# Side-chain changes in an antibody Fv against a DUF1036 protein

The target was a DUF1036 domain-containing protein from Rhodobacterales, possibly a single domain of it. Its site combined strands bearing aromatic and acidic side chains with neighbouring loops, one of them rich in glutamine.

Target sequence: MGAATFFAIATPGAAIASLSLCNQSYDVLNIAIAEPHGAEFVTSGWWRVAPNQCATLRPEALQARYYYIFAADVFGNEALPGSTPMCIATGKFEIEGQQDCLIRGYLDARFYEIDTQQQDNWTVFVAPRP

Starting Fv: VH: QVQLKQSGAELMKPGASVKISCKATGYTVTNQLMEWVKQRPGHGLEWIGEINLGNGKTNYNEKFKGKATLTADTSSNTAYMQLSSLTSEDSAVYYCARLVHRQKSPNVQSREYFWGQGTSVTVSS VL: DIQLTQSPASLSASVGETVTITCRASGNIRIFVAWYQQKQGKSPQLLVYNINILADGVPSRFSGSGSGTQYSLKINSLQPEDFGNYYCQHLGKKSSTFGGGTKLELK

Predicted complex (target, then binder):
């Protein structure tokens, strides 16, 4: 059993930051995210996250302090109750603006606030429902 | 319960420097921002800047760059603000403050903003 | 950077009246607006954040509203403890700005 010296060369430019969500509940969760962009909020969905799995919601360094998350099980029950209204849709979507969702053919949902504290990385944990 | 305790009042001469402290106690969220605010009579509130107690990262109001220097001691959960080259314009009450997301129940939180009691700095003319 | 113009600077009112304080921003500040109450000799206390979300323990007679560049704090049925100074705040990405304040006095 000779010990060979193997040097793994770490390449510069490895992933610097991410916004991630880890599902510690017992339910499969559908996730939407909202963030400030220019003059508006932009919301997008959906990420599906199984129990005990994590998903990367943003793979780049965080550009905003506040992000907003909507999380629901496959039956529409909220896993992260929030207070911030944003627009969502039933299929894959990217929606600009948070006003007049119903008139524009979207749905209203209340998003959970994430304060990243000016960090480049943030992980959201969803606990089991009581 | 989160509490912010600031150092006591300071009477200073023009041209001097002063360093005031803000110690956070109670249960706390790690990697927290601490903000500093100036209040002169008749001038309302002015945001000076912020520092992350966990990693020391700062952001300053441009008006206070060169005047204020924010530092932190992570081991003691204490933030510091140094004011340099003091003038009568620096006479004010200085507050530290921080936003905390208090967990009410699993997956449920609320935003709370805690303020220190203020530190009076008086610069003699 | 964003500037906030708060009006009126001073307001006299009686217990039981309804008052409105206005904050106008020099640019679009979306939801990132908070309101504070400050009693003489005390630290500011958060009343409202993200336009219209009441902080814990704040009575429902306080409400916030607005969008874009114009925001308001409304106090229904003033109580004796409501007299004092009020400030709006914009919480920007890397900075924060306060309005000039409104002194609410008992008539």
């Amino acid at each position: 059993m000779g010990a060979a010296t193997f040097f793994a060369i770490a390449t510069p430019g490895a992933a610097i930051a991410s916004l991630s969500l880890c599902n510690q509940s017992y339910d499969v969760l559908n996730i939407a995210i909202a963030e400030p962009h220019g003059a508006e909020f932009v919301t997008s969905g959906w990420w599906r996250v199984a129990p005990n799995q994590c998903a990367t919601l943003r793979p780049e360094a965080l550009q905003a302090r506040y992000y907003y998350i909507f999380a629901a099980d496959v039956f529409g029950n909220e896993a992260l109750p929030g207070s911030t209204p944003m627009c969502i849709a039933t299929g894959k979507f990217e929606i600009e603006g948070q006003q007049d969702c119903l008139i524009r053919g979207y749905l209203d949902a209340r998003f959970y606030e994430i304060d990243t504290q000016q960090q480049d990385n943030w992980t959201v944990f969803v606990a089991p429902r009581p | 319960q989160v509490q912010l305790k600031q150092s006591g009042a300071e009477l200073m001469k023009p041209g001097a420097s002063v360093k005031i402290s803000c110690k956070a106690t109670g249960y706390t969220v790690t990697n927290q921002l601490m903000e500093w605010v100036k209040q002169r009579p008749g001038h309302g509130l002015e945001w000076i800047g912020e520092i992350n107690l966990g990693n020391g990262k700062t952001n300053y109001n441009e008006k206070f760059k060169g005047k204020a220097t924010l530092t932190a001691d992570t081991s003691s959960n204490t933030a510091y603000m140094q004011l340099s080259s003091l003038t009568s314009e620096d006479s004010a009450v200085y507050y530290c403050a921080r936003l905390v997301h208090r967990q009410k129940s699993p997956n449920v939180q609320s935003r709370e903003y805690f303020w220190g009691q203020g530190t009076s700095v008086t610069v003699s003319s | 950077d964003i500037q906030l113009t708060q009006s009126p600077a001073s307001l006299s009112a009686s217990v039981g009246e309804t008052v409105t304080i206005t904050c106008r921003a020099s640019g679009n500040i979306r939801i990132f607006v908070a309101w504070y109450q400050q009693k003489q000799g005390k630290s500011p206390q958060l009343l409202v954040y993200n336009i219209n979300i009441l902080a814990d323990g704040v009575p429902s007679r306080f409400s916030g509203s607005g969008s874009g560049t114009q925001y308001s704090l409304k106090i229904n049925s003033l109580q004796p403890e409501d007299f004092g100074n009020y400030y709006c705040q914009h919480l920007g990405k890397k900075s924060s700005t306060f309005g000039g304040g409104t002194k609410l006095e008992l008539k």

All structures and outcomes were computed, and none was measured experimentally. The prefixes H: and L: mark the binder's heavy and light chains, target residues carry no prefix, and numbering is sequential along each chain. Each trial was compared with the current lead, initially the starting Fv.

## H:N31F + L:I31L + L:N50R

H:N31 in CDR-H1 rested against Q119, L:I31 in CDR-L1 against F41 and Y68, and L:N50 in CDR-L2 hydrogen-bonded to E113. With these changes, the binder was predicted to hold the target far less firmly. No reliable pose emerged, leaving no contacts to explain the loss.

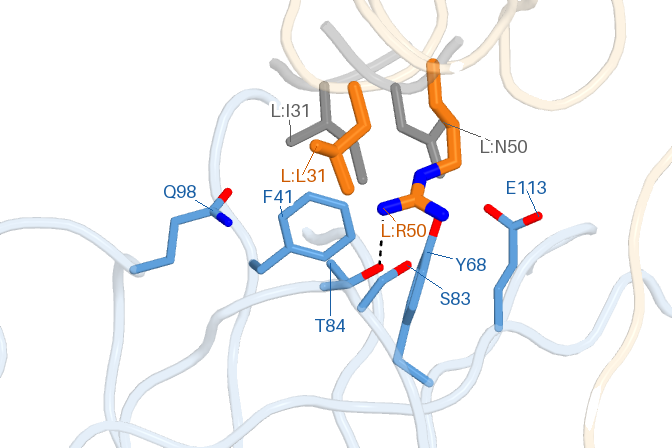
L:I31L and L:N50R near F41, Y68 and E113, with old side chains gray, new ones orange and target residues blue. Only one of the repeated predictions is pictured each time, with dashes for its possible hydrogen bonds; the description keeps to bonds found in a majority of the models.

## H:E50L + L:I31H

H:E50 in CDR-H2 formed a salt bridge with R65 and a hydrogen bond to Q118, while L:I31 touched F41 and Y68. With both replaced, the binder was expected to bind about as tightly, and the lead was kept. In a shifted pose, the leucine lay against Q118, and the histidine bonded to the A39 backbone and touched E40 and F41. New hydrogen bonds, including H:N31 to D115, may have offset the lost salt bridge.

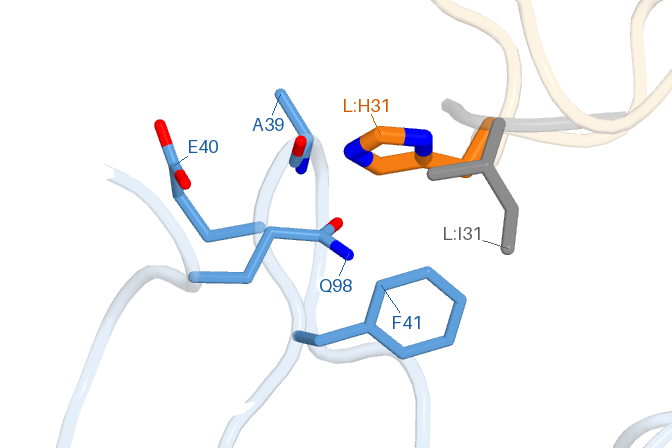
L:I31H near A39, E40 and F41, with the old binder laid onto the new pose.

## H:N31S + H:N107G + L:V33L

H:N31 touched Q119, and L:V33 had no steady target contact. H:N107 in CDR-H3 bonded to the backbones of A79 and A127 and lay against L80, V126 and A127. After these changes, the modelled complex seemed more loosely bound. The serine and glycine only grazed the target, and L:L33 stayed clear of it. L:R30 also lost E40 and L:I31 lost Y68, so the cost may have been spread across several loops.

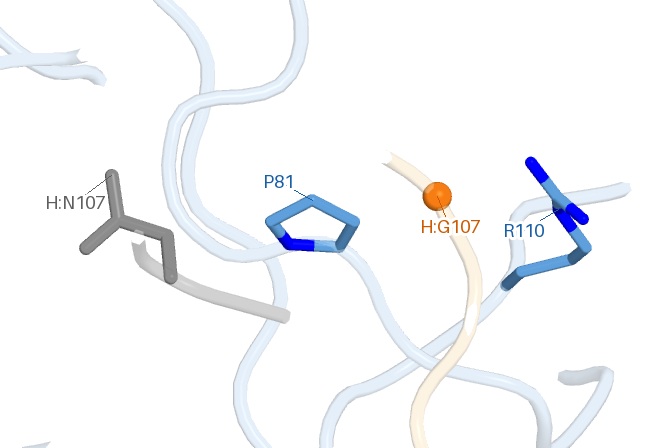
H:N107G near target P81 and R110, with the old binder laid onto the new pose.

## H:N31S + H:L33N + H:R111Y

Besides the H:N31 contact with Q119, this trial involved H:L33, which lay against Q117 and Q118 and bonded to Q117 through its backbone, and H:R111, which formed a salt bridge with E113. The variant was predicted to hold the target less firmly. It adopted a different pose, with the serine and asparagine brushing P130 and the tyrosine against A127. Removing a nonpolar contact and a charge pair together may have unsettled the original orientation.

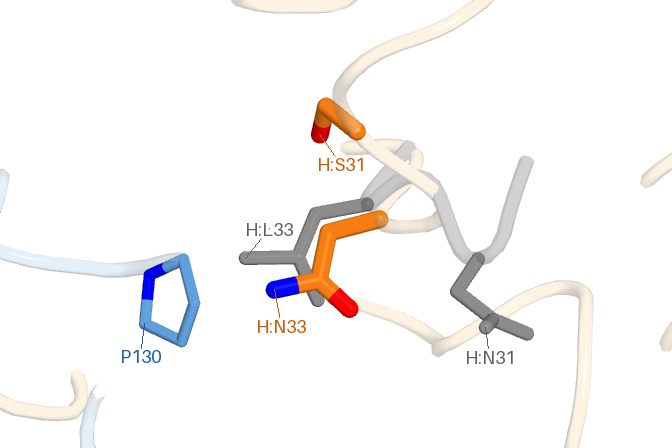
H:L33N and H:N31S near P130, with the old binder laid onto the new pose.

## L:L91Y

L:L91 in CDR-L3 only just reached Y66. With tyrosine there, the binder was expected to bind more tightly, and it became the current lead. The new ring packed against Y66, probably filling space that leucine had left open. CDR-H3 also adjusted: H:H101 moved its hydrogen bond from E113 to D115, and H:N107 let go of A79 and L80.

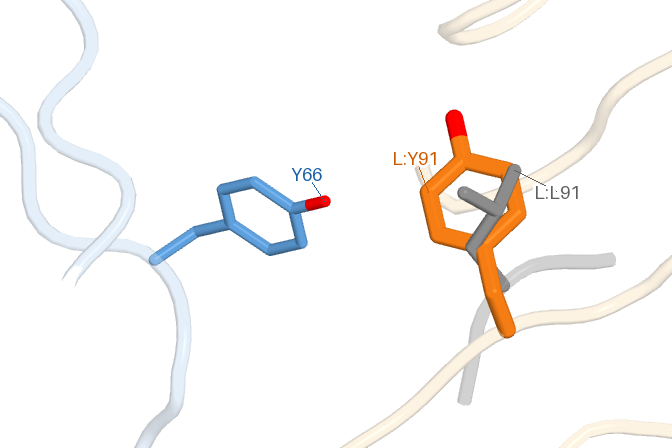
L:L91Y beside Y66.

## H:N52F + L:R30Y + L:F32L

H:N52 in CDR-H2 skimmed Q117 and Q119. In CDR-L1, L:R30 covered P36, A39, E40 and F41 and bonded to the G38 backbone, while L:F32 touched P36, F41 and Y66. With all three replaced, the predicted complex seemed more loosely bound. H:F52 settled against both glutamines, but L:Y30 no longer reached E40 or F41, and L:L32 retained only F41. Thinner coverage of this largely nonpolar patch probably outweighed the gain.

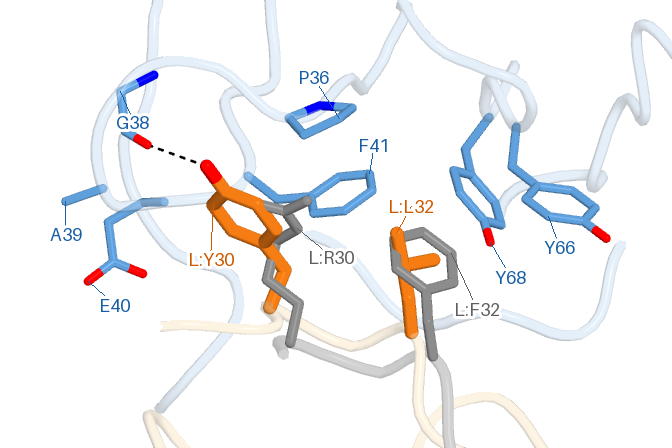
L:R30Y and L:F32L near P36, E40, F41 and Y66.

## H:L33A

H:L33 in CDR-H1 lay against Q117 and Q118. With alanine in its place, the binder was predicted to hold the target far less firmly. The methyl group made no steady contact, and neighbouring H:Q32 lost its backbone bond to Q117. Because the change came alone, it suggested that leucine's bulk supported the fit against the glutamine loop, polar though that loop was.

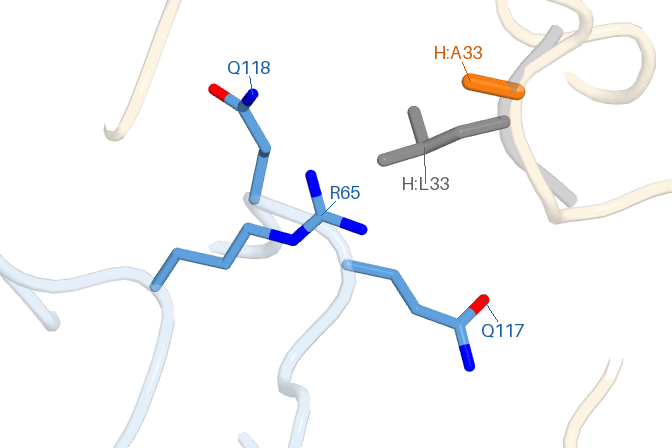
H:L33A near R65, Q117 and Q118.

## H:L99R + H:Q109W

In CDR-H3, H:L99 sat at the fringe of R65, Y66 and D115, while H:Q109 touched Y112 and E113 and bonded to the E113 backbone. With this pair of changes, the binder was expected to bind much less tightly. The tryptophan touched and hydrogen-bonded to Y112 but lost E113, and the arginine came close to the like-charged R65. Repulsion was a plausible cause, although neither change was tested alone.

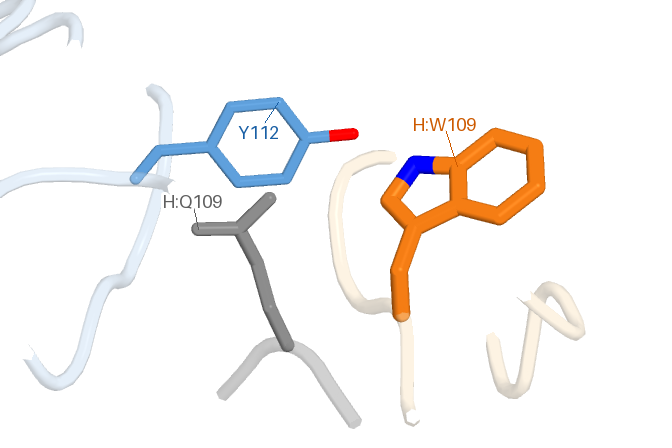
H:Q109W beside Y112, with the old binder laid onto the new pose.

## H:H101Y

H:H101 in CDR-H3 rested on D115 and hydrogen-bonded to it. With tyrosine there, the modelled complex seemed about as tightly bound, and the lead stayed. Tyrosine reproduced both interactions, suggesting that either ring could serve as a donor to the carboxylate. Elsewhere, H:N107 regained contacts while H:Q109 lost some.

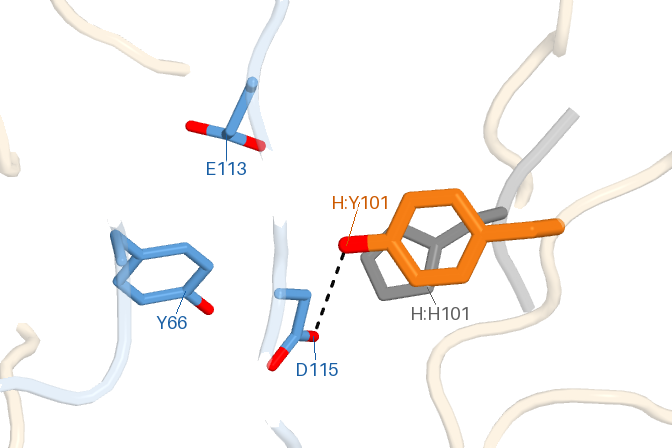
H:H101Y near Y66, E113 and D115.

## H:N107L + L:F32Y + L:N50Y

H:N107 now only brushed the region around P81, L:F32 touched P36, F41 and Y66, and L:N50 bonded to E113. With these changes, the binder was predicted to hold the target much less firmly. The leucine remained peripheral, L:Y32 lost P36, and L:Y50 kept the E113 bond while adding contact with T84. H:H101 also lost its bond to D115. The larger side chains may have disturbed the fit, but the contacts did not clearly explain so large a loss.

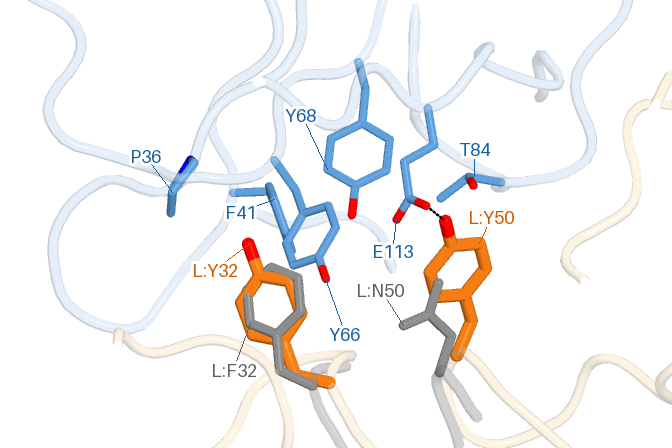
L:F32Y and L:N50Y near P36, F41, Y66, T84 and E113.

## H:V108K + L:R30L

H:V108 in CDR-H3 had no steady target contact in the current lead, whereas L:R30 spanned P36, A39, E40 and F41 and bonded to the G38 backbone. With both changes, the binder was expected to bind more tightly, and it became the current lead. The leucine kept all the packing but not the bond, and the lysine made no lasting contact. A nonpolar side chain may have covered this patch at a lower desolvation cost, though lysine could have helped indirectly.

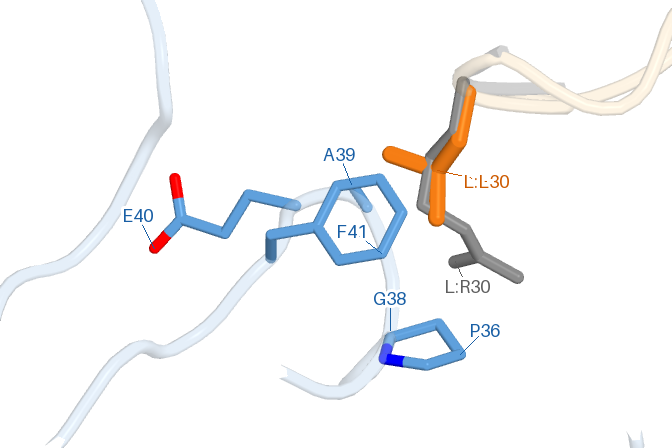
L:R30L near P36, G38, A39, E40 and F41.

## H:R111H + L:N50Q + L:Y91D

H:R111 touched Y66 and formed a salt bridge with E113, L:N50 bonded to E113, and L:Y91 packed against Y66. After these changes, the predicted complex seemed far more loosely bound. Histidine and glutamine each hydrogen-bonded to E113, and aspartate paired with R65 and bonded to Y66. These polar links apparently could not replace the aromatic packing and the original salt bridge.

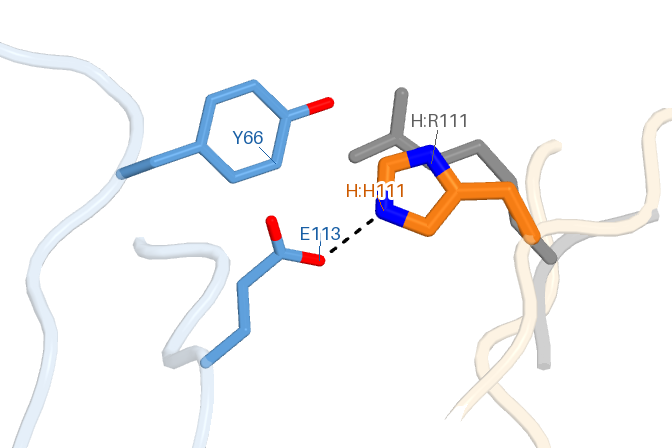
H:R111H near Y66 and E113.

## H:H101K + L:N28T + L:N50L

H:H101 bonded to D115, L:N28 in CDR-L1 to the A39 backbone, and L:N50 to E113. With all three replaced, the binder was predicted to hold the target far less firmly. Lysine left D115 for a salt bridge and backbone bond with E113, threonine touched A39 without bonding, and leucine hardly met the target. H:Q109 also lost its hold on E113. The new charge pair probably did not repay the scattered losses.

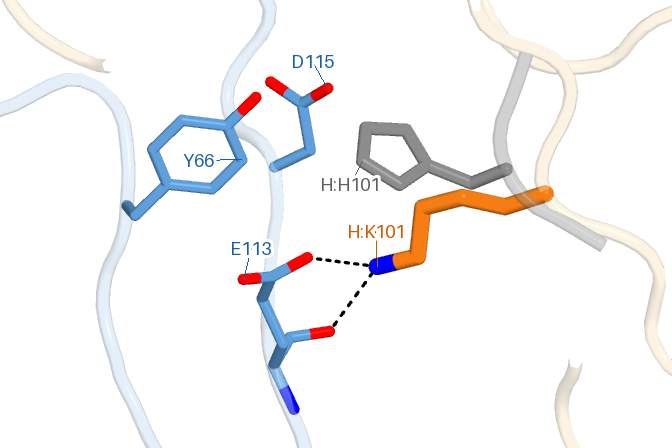
H:H101K near Y66, E113 and D115.

## H:T30N + H:Q32N + H:N107G

In CDR-H1, H:T30 made no steady contact and H:Q32 bonded to Q117 through its backbone, while H:N107 in CDR-H3 grazed P81. With these changes, the binder was expected to bind more tightly, and it became the current lead. Both new asparagines bonded to Q117 through their backbones, H:N55 gained a bond to Q119, and L:F32 reached Y68. The glycine remained marginal. Better seating against the glutamine loop was a likely reason, though H:N107G had also appeared in a variant predicted to be weaker and its share was unclear.

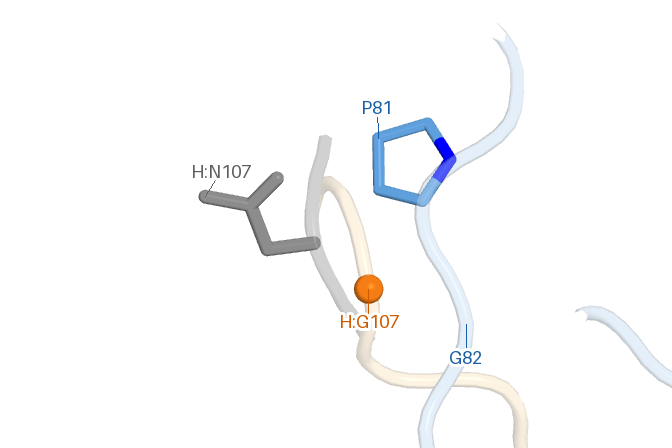
H:N107G near P81 and G82.

## L:G92V

L:G92 in CDR-L3 bonded to Q118 through its backbone. With valine there, the modelled complex seemed about as tightly bound, and the lead was retained. Valine made no steady contact, and L:K94 lost its own backbone bond to Q118, while H:P106 gained contact with P81. The contacts did not clearly explain why these losses were tolerated.

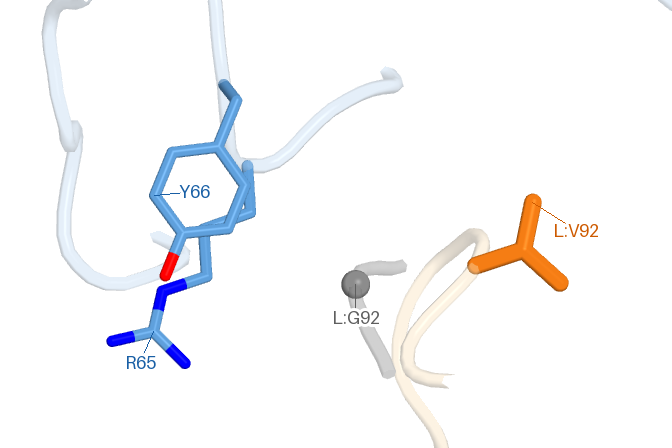
L:G92V near R65 and Y66.

## What the predictions favored

The best design carried L:L91Y, H:V108K + L:R30L and H:T30N + H:Q32N + H:N107G. It was predicted to bind far more tightly than the starting Fv, with a confidently modelled interface.

Final Fv: VH: QVQLKQSGAELMKPGASVKISCKATGYTVNNNLMEWVKQRPGHGLEWIGEINLGNGKTNYNEKFKGKATLTADTSSNTAYMQLSSLTSEDSAVYYCARLVHRQKSPGKQSREYFWGQGTSVTVSS VL: DIQLTQSPASLSASVGETVTITCRASGNILIFVAWYQQKQGKSPQLLVYNINILADGVPSRFSGSGSGTQYSLKINSLQPEDFGNYYCQHYGKKSSTFGGGTKLELK

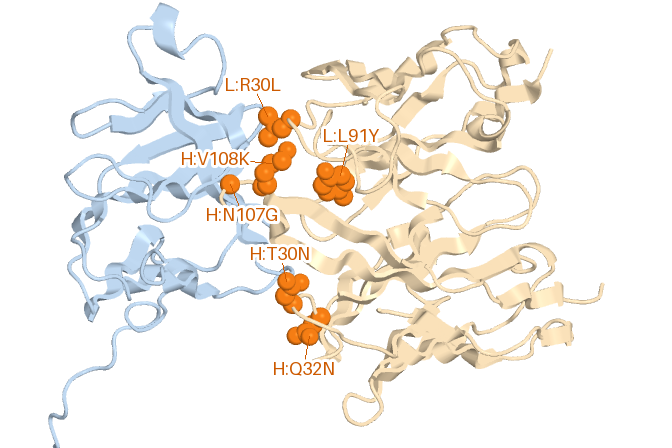
The final complex, with the target pale blue, the binder pale orange and side chains that differ from the start as orange spheres.

The predictions favored broad nonpolar coverage of P36, F41, Y66 and Y68, supplied by leucine at L:30, phenylalanine at L:32 and tyrosine at L:91. At the glutamine loop, they favored leucine at H:33, flanked by CDR-H1 backbone bonds to Q117. The acidic pair was best met by donors: H:R111, H:Q109 and L:N50 at E113, and histidine or tyrosine at H:101 for D115.

The clearest thing to avoid was trimming H:L33 to alanine. Evidence from combined changes also weighed against a positive charge at H:99 near R65, aspartate at L:91, and replacing L:F32, H:R111 or L:N50. Every variant at L:50 was predicted to be far weaker, even with the E113 bond intact, although none isolated that position. Overall, new salt bridges did not appear to compensate for losing the packing and hydrogen bonds already in place.